The binder covers a surface of a bacterial pyridoxamine 5'-phosphate oxidase-related FMN-binding protein where loops meet short stretches of strand and helix, presenting aromatic side chains, charged groups and exposed backbone. All structures here are models, and each effect on binding comes from calculation, not experiment.

Target: MLNEKLLEILSHEVDSAVTIVSEGENGPHLVNTWNSYIQVVEENKLLIPAAGFIKTEKNLLKNNKLRLSICNRNVDGYRGQGTGVIVEGTGEIIKSGEYFDFMKEKFDWARAILVVNIDVAKQTF

Starting binder: SSNYTRAEVQEIKRQLEEMAQRLLEAAARVRASGGSPERVRELERAADAIQQPLYEGSDDADFLLELIAIGERLLQ

Predicted structure:
Amino acid sequence: MLNEKLLEILSHEVDSAVTIVSEGENGPHLVNTWNSYIQVVEENKLLIPAAGFIKTEKNLLKNNKLRLSICNRNVDGYRGQGTGVIVEGTGEIIKSGEYFDFMKEKFDWARAILVVNIDVAKQTF
Amino acid sequence: SSNYTRAEVQEIKRQLEEMAQRLLEAAARVRASGGSPERVRELERAADAIQQPLYEGSDDADFLLELIAIGERLLQ
Repeated sequence: MLNEKLLEILSHEVDSAVTIVSEGENGPHLVNTWNSYIQVVEENKLLIPAAGFIKTEKNLLKNNKLRLSICNRNVDGYRGQGTGVIVEGTGEIIKSGEYFDFMKEKFDWARAILVVNIDVAKQTF
Repeated sequence: SSNYTRAEVQEIKRQLEEMAQRLLEAAARVRASGGSPERVRELERAADAIQQPLYEGSDDADFLLELIAIGERLLQ
């Protein structure tokens, strides 16, 4: 079951940046996307369109673990306005198939779709 | 497709940077005219998105050309 706060953050009308961290040979590699780009499917998967993510893709082929920081200043957290969720899971880059076609219609500029399988979603503030 | 020279790839990259600028300029014109905030957001996000392969050092000329074409379509 997906974390309710995560769904609230992703559906909020005010957008926010997302950080995605993969494991590189020389330390963590970070890229950004937007809350509004993320589509939730199958209760525990995120679909994220990528124009880039080239190094991220390479990293995931060696170590498919990743983390995301997903926040919004306009969503209530533990102590007032502003909250965030850390997602831990695994990632896979796809370039064809039903999910790719679905996302390509929404984000014509995508070269690939990052599929995140959520293991943990935890509100941190 | 498969046989672009280094010089041709660099020119395509410059064209993609120019397309991103054109998208941002269009967004600014829509904003200044009191146009749709959703349209402004679409144009600004497209400008940011199509530059991501450049920031990451992509040399995939066919894809970069596709992004230029998408930008042209968005400007219509």

The binder is a 76-residue minibinder that docks through helices 2 and 3. Initially, its A49 and I70 rest against target W109, F63 lies on target R111, and E56 hydrogen-bonds to the backbone of target F53 and I54. Its R45 meets target D15, S36 and Y37, and R73 pairs with target D108. Every edit is to the binder, and each variant is compared with the best design so far, the incumbent.

## Variant 1

F63Y, in helix 3, is predicted to strengthen binding greatly. The phenylalanine packs against target R111. Tyrosine keeps that contact, also touches target A51, and hydrogen-bonds to the backbone of target W109. The added hydroxyl probably anchors a ring that already fits. F63Y is carried forward.

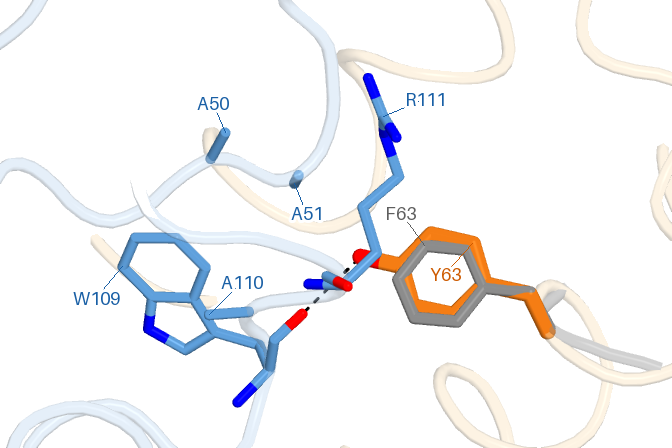
F63Y with the old side chain in gray, the new one in orange, and target residues including A51, W109 and R111 in blue. These views use one predicted model apiece and draw its polar contacts as dashes; the text goes by what most predictions agree on, which may be fewer bonds.

## Variant 2

S58W, in the loop between helices 2 and 3, brings a large predicted loss. Serine only grazes target I54, and with tryptophan the binder has no reliably modelled placement. The bulky indole may crowd the interface or disturb the loop.

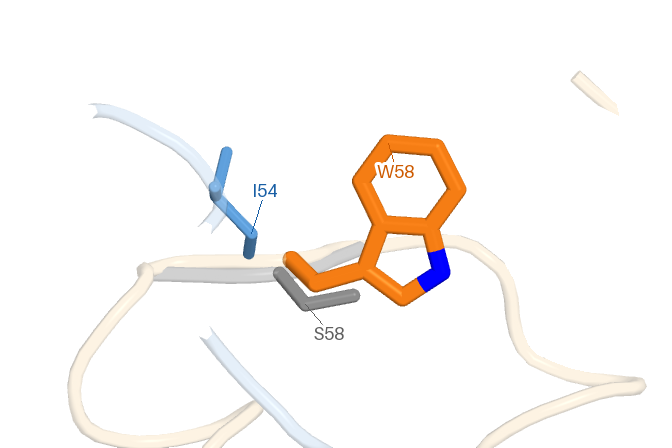
S58W near target I54, with the variant laid onto the incumbent's pose.

## Variant 3

Q52N, in helix 2, is predicted to be highly damaging. Glutamine makes only marginal contact with target A51 and G52, yet shortening it by a methylene leaves the docking uncertain. Such faint contacts do not explain so large an effect.

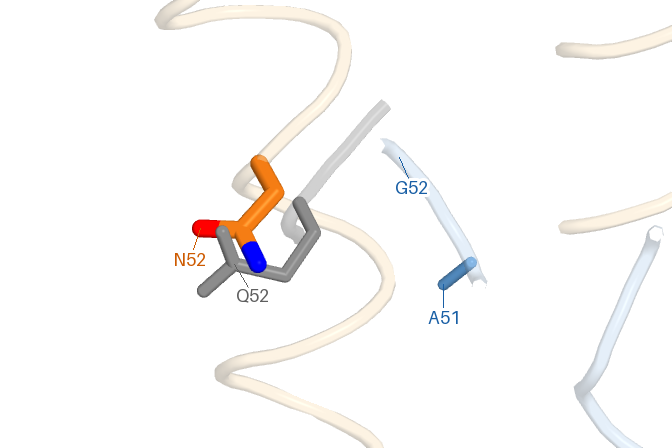
Q52N beside target A51 and G52.

## Variant 4

With Y63H, predicted affinity is much lower. Histidine still packs on target R111 and reaches target I54, but its hydrogen bond goes to the backbone of target A51 instead of W109. Binder Q52 also gains backbone hydrogen bonds to target A51 and G52, without rescuing the variant. In this pose, the shorter ring seems unable to match tyrosine's reach.

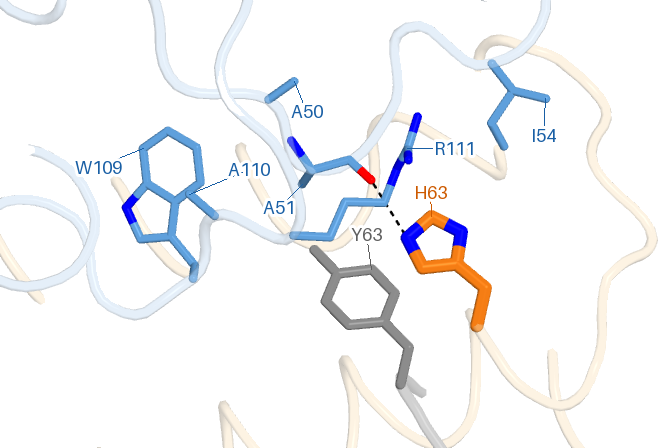
Y63H among target A51, I54, W109 and R111.

## Variant 5

The predicted effect of E56S, in helix 2, is strongly negative. Glutamate lies along target G52, F53 and I54 and hydrogen-bonds to the backbone of the latter two. Serine retains only the packing on I54. It is probably too short to reach the backbone groups that hold the carboxylate.

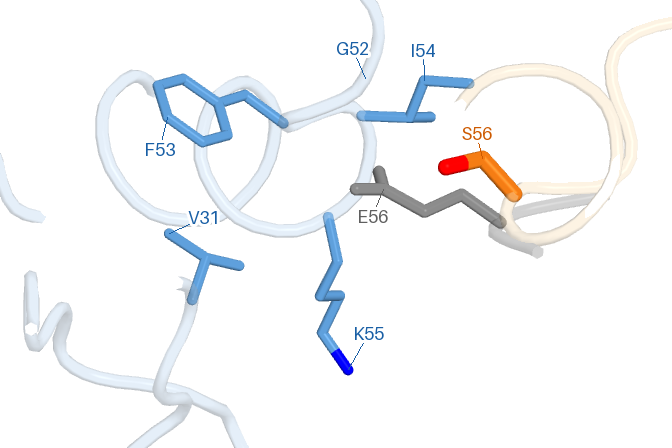
E56S against target G52, F53 and I54.

## Variant 6

Y63W is predicted to weaken binding. Tryptophan packs on target W109, A110 and R111 but, like histidine, moves its hydrogen bond to the backbone of target A51. Binder R45, D48 and Q52 gain hydrogen bonds, while binder E66 loses its salt bridge to target K104 and I70 leaves target W109. The larger ring may make its contacts at the expense of its helix 3 neighbors.

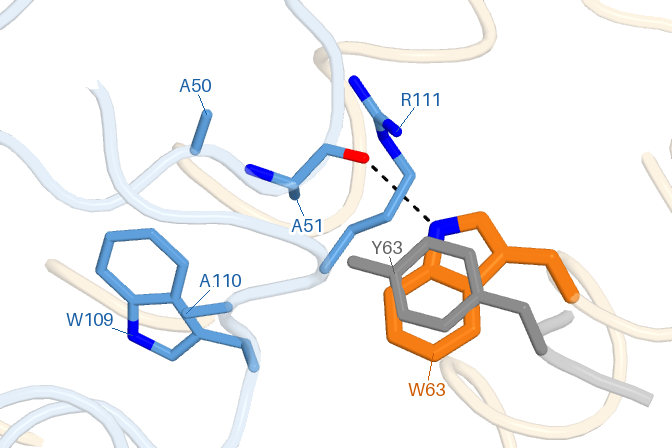
Y63W with target A51, W109, A110 and R111.

## Variant 7

E66Q, in helix 3, is predicted to be tolerated, with essentially no change. The neutral amide gives up the salt bridge to target K104 and finds no lasting replacement. That ion pair apparently contributes little, perhaps because water competes for both charges. The incumbent keeps E66.

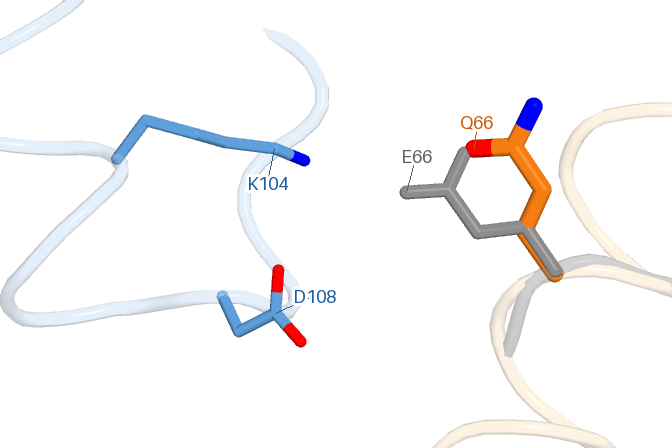
E66Q near target K104 and D108.

## Variant 8

Predicted affinity is far lower for Q52H/E56R, which has no dependable docking pose. Histidine replaces a glutamine that brushes target A51 and G52, and arginine replaces the glutamate bonded to the backbone of target F53 and I54. Arginine cannot accept hydrogen bonds as a carboxylate does, a plausible cost, but the two edits cannot be separated.

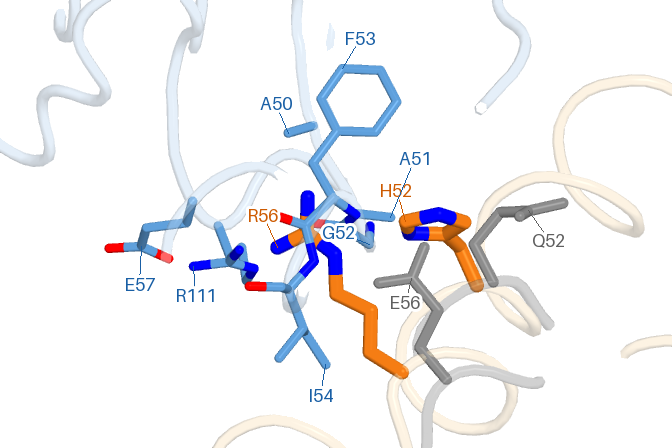
Q52H/E56R near target A51, G52, F53 and I54, with the variant laid onto the incumbent's pose.

## Variant 9

P53K, in helix 2, is predicted to weaken binding severely. Proline packs against target A51, whereas the lysine variant settles into no clear position. A long, charged side chain may be hard to accommodate so close to the target loop.

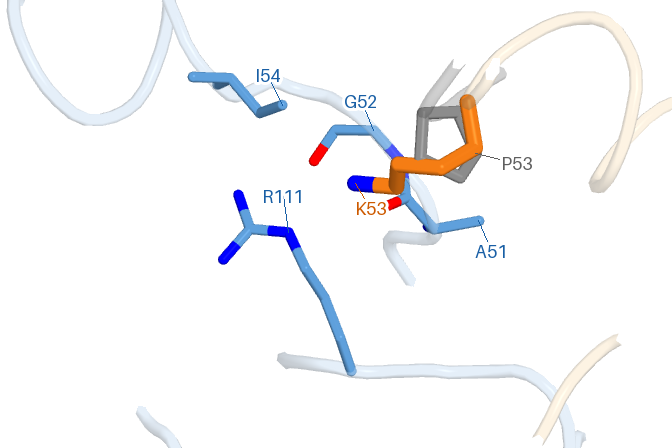
P53K near target A51, G52 and I54, with the variant laid onto the incumbent's pose.

## Variant 10

E42R, in helix 2, gives a predicted gain. Glutamate has no persistent partner, but arginine forms a salt bridge with target D108 and a hydrogen bond to the backbone of target E105. Reversing the charge plausibly suits this acidic patch.

The binder also shifts, bringing its A46 onto target W109 and its P53 onto target G52 and I54. Binder R45 and E66 lose their salt bridges to target D15 and K104, and Y63 loses its bond to the target W109 backbone. E42R joins F63Y in the incumbent.

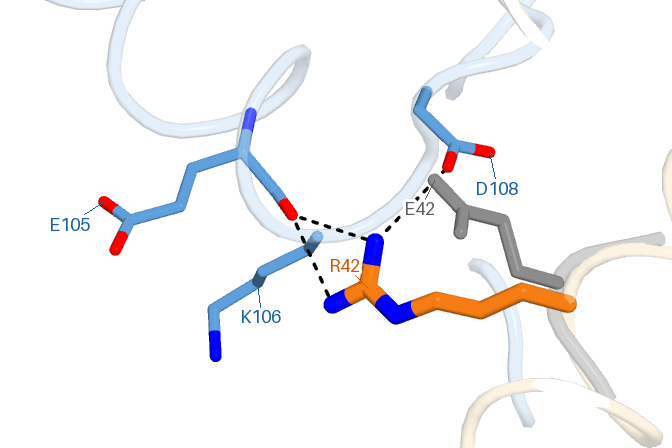
E42R with target E105, K106 and D108, with the old binder laid onto the new pose.

## Variant 11

For I70Q, in helix 3, the predicted effect is sharply negative. Isoleucine packs against target W109 and R111, and with glutamine the modelled docking becomes unreliable. A polar amide is probably a poor substitute for branched hydrocarbon against the indole.

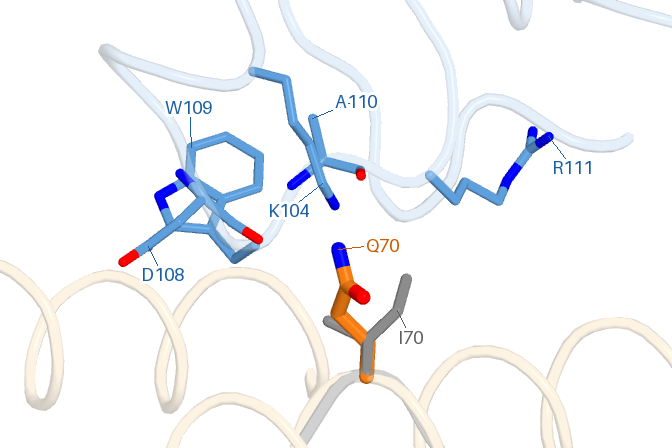
I70Q near target W109 and R111, with the variant laid onto the incumbent's pose.

## Variant 12

R45F/Q52F, both in helix 2, is predicted to be very damaging. In the incumbent, R45 only skims target S36, Y37 and W109, while Q52 packs on target G52 and hydrogen-bonds to the backbone of target N32. The variant has no convincing pose. Phenylalanine adds rigid bulk and cannot make that hydrogen bond, though either edit could be responsible.

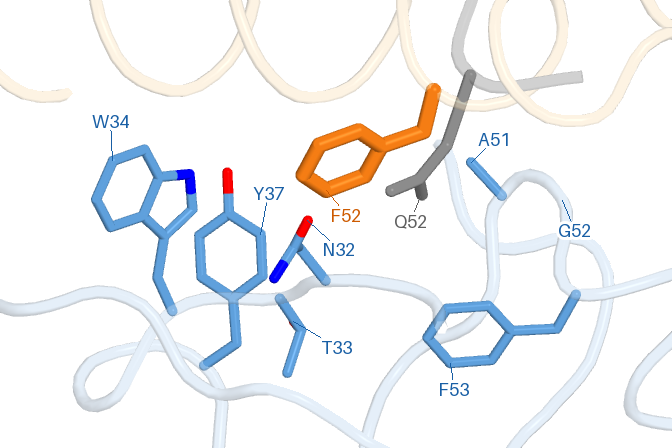
The Q52F edit among target N32, W34, A51, G52 and F53.

## Variant 13

R45T/Y63N leaves predicted affinity about the same. Threonine packs on target Y37 and W109, which arginine hardly reaches. Asparagine drops tyrosine's packing on target E57 and R111, keeps that on I54, and hydrogen-bonds to the backbone of target A51. Binder D60 trades its salt bridge with target K58 for packing on I54, which binder P53 leaves.

The edits may offset each other, or tyrosine may matter less in this pose, where it already lacks its bond to target W109. Neither edit is kept.

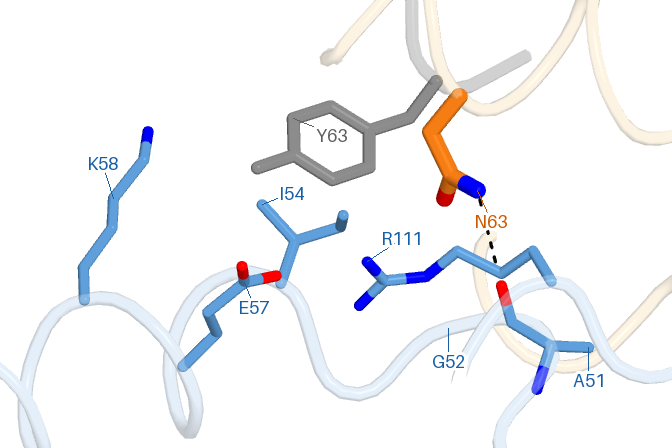
The Y63N edit with target A51, I54, E57 and R111.

## Variant 14

A large predicted loss follows R42L/Q52K, and the binder's placement becomes uncertain. Leucine cannot reproduce arginine's polar contacts with target D108 and E105, and lysine puts a charge where glutamine meets the backbone of target N32. Both are plausible liabilities, but their shares are unknown.

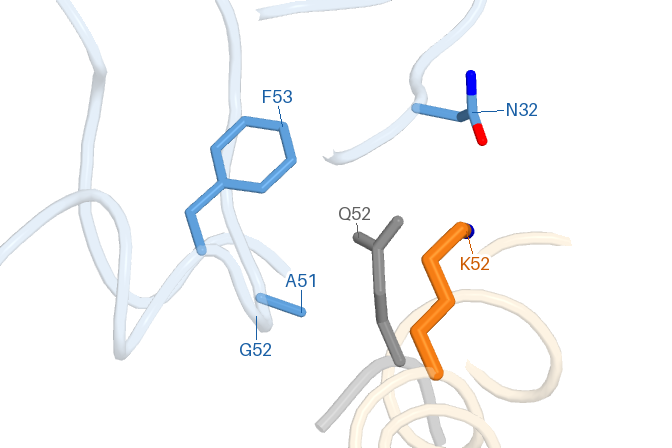
The Q52K edit near target N32, A51, G52 and F53, with the variant laid onto the incumbent's pose.

## Variant 15

Predicted affinity is lower with R42Q. Glutamine keeps neither the salt bridge to target D108 nor the bond to the target E105 backbone. As the pose shifts, binder A46 leaves target W109 and P53 leaves target G52 and I54. Binder Y63 regains its hydrogen bond, E56 packs on target F53 and L67 on target W109, but these do not compensate. Position 42 seems to benefit from arginine's charge and reach, beyond simply removing the original acid.

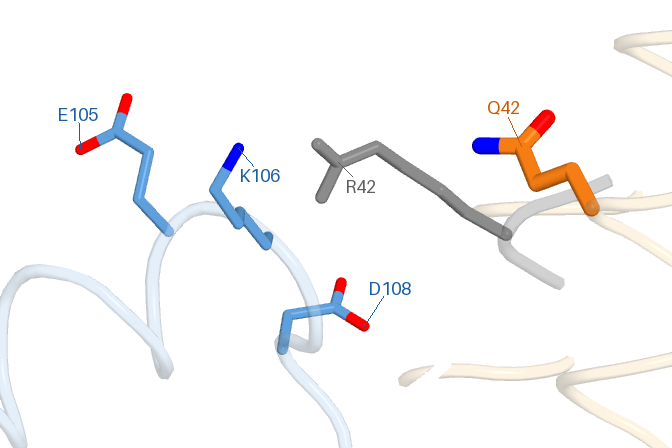
R42Q near target E105, K106 and D108.

## Variant 16

A46L/P53A, both in helix 2, is predicted to be advantageous. Leucine packs on target W109 as alanine does, with more nonpolar surface to offer. At position 53, alanine only grazes target A51, where proline packs on A51, G52 and I54.

The pose moves again. Binder R45 and D48 hydrogen-bond to target S36 and Y37, respectively, and Y63 moves from target I54 to A51. Binder D60 loses its salt bridge to target K58, and E66 its packing on target R111. Fuller coverage of the indole or a more regular helix without proline could explain the result, but neither edit is tested alone. Both are carried forward.

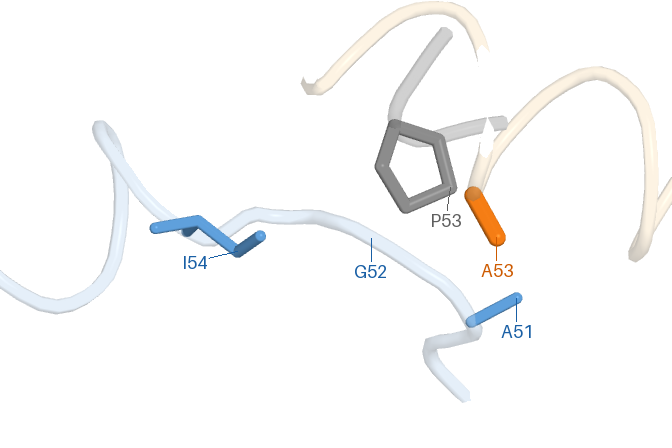
The P53A edit beside target A51, G52 and I54.

## What this target wants from a binder

The best design carries E42R/A46L/P53A/F63Y. Its interface is modelled with confidence, and its predicted affinity is far higher than that of the starting binder.

Final binder: SSNYTRAEVQEIKRQLEEMAQRLLEAAARVRASGGSPERVRRLERLADAIQQALYEGSDDADYLLELIAIGERLLQ

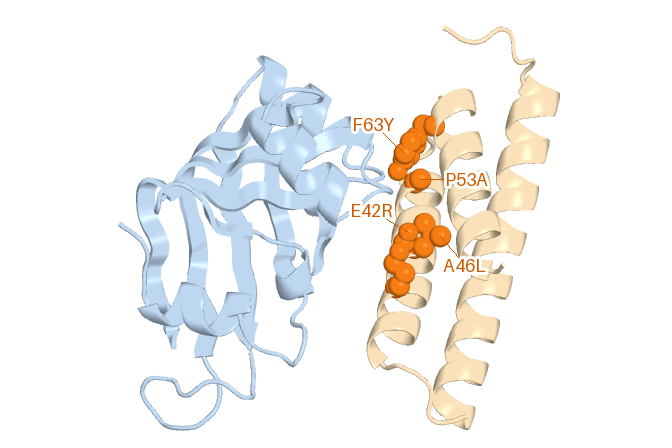
The final complex, with the target in pale blue, the binder in pale orange, and side chains that differ from the start as orange spheres.

The predictions favor nonpolar side chains around target W109, supplied by binder L46, A49, L67 and I70, and an arginine at binder position 42 facing target D108. Tyrosine is the best single choice tried at binder position 63, where it finally packs on target A51 and R111 and bonds to the W109 backbone, although asparagine is tolerated alongside R45T.

Along the target loop from A51 to I54, the predictions favor keeping binder Q52 and E56, with a compact residue at position 53. Binder R45 and D48 add polar contacts to target S36 and Y37, while the salt bridge from binder E66 to target K104 appears dispensable.

The binder changes to avoid, by these predictions, are shorter side chains at 52 or 56, lysine at 53, tryptophan at 58, histidine or tryptophan at 63, and glutamine at 42 or 70.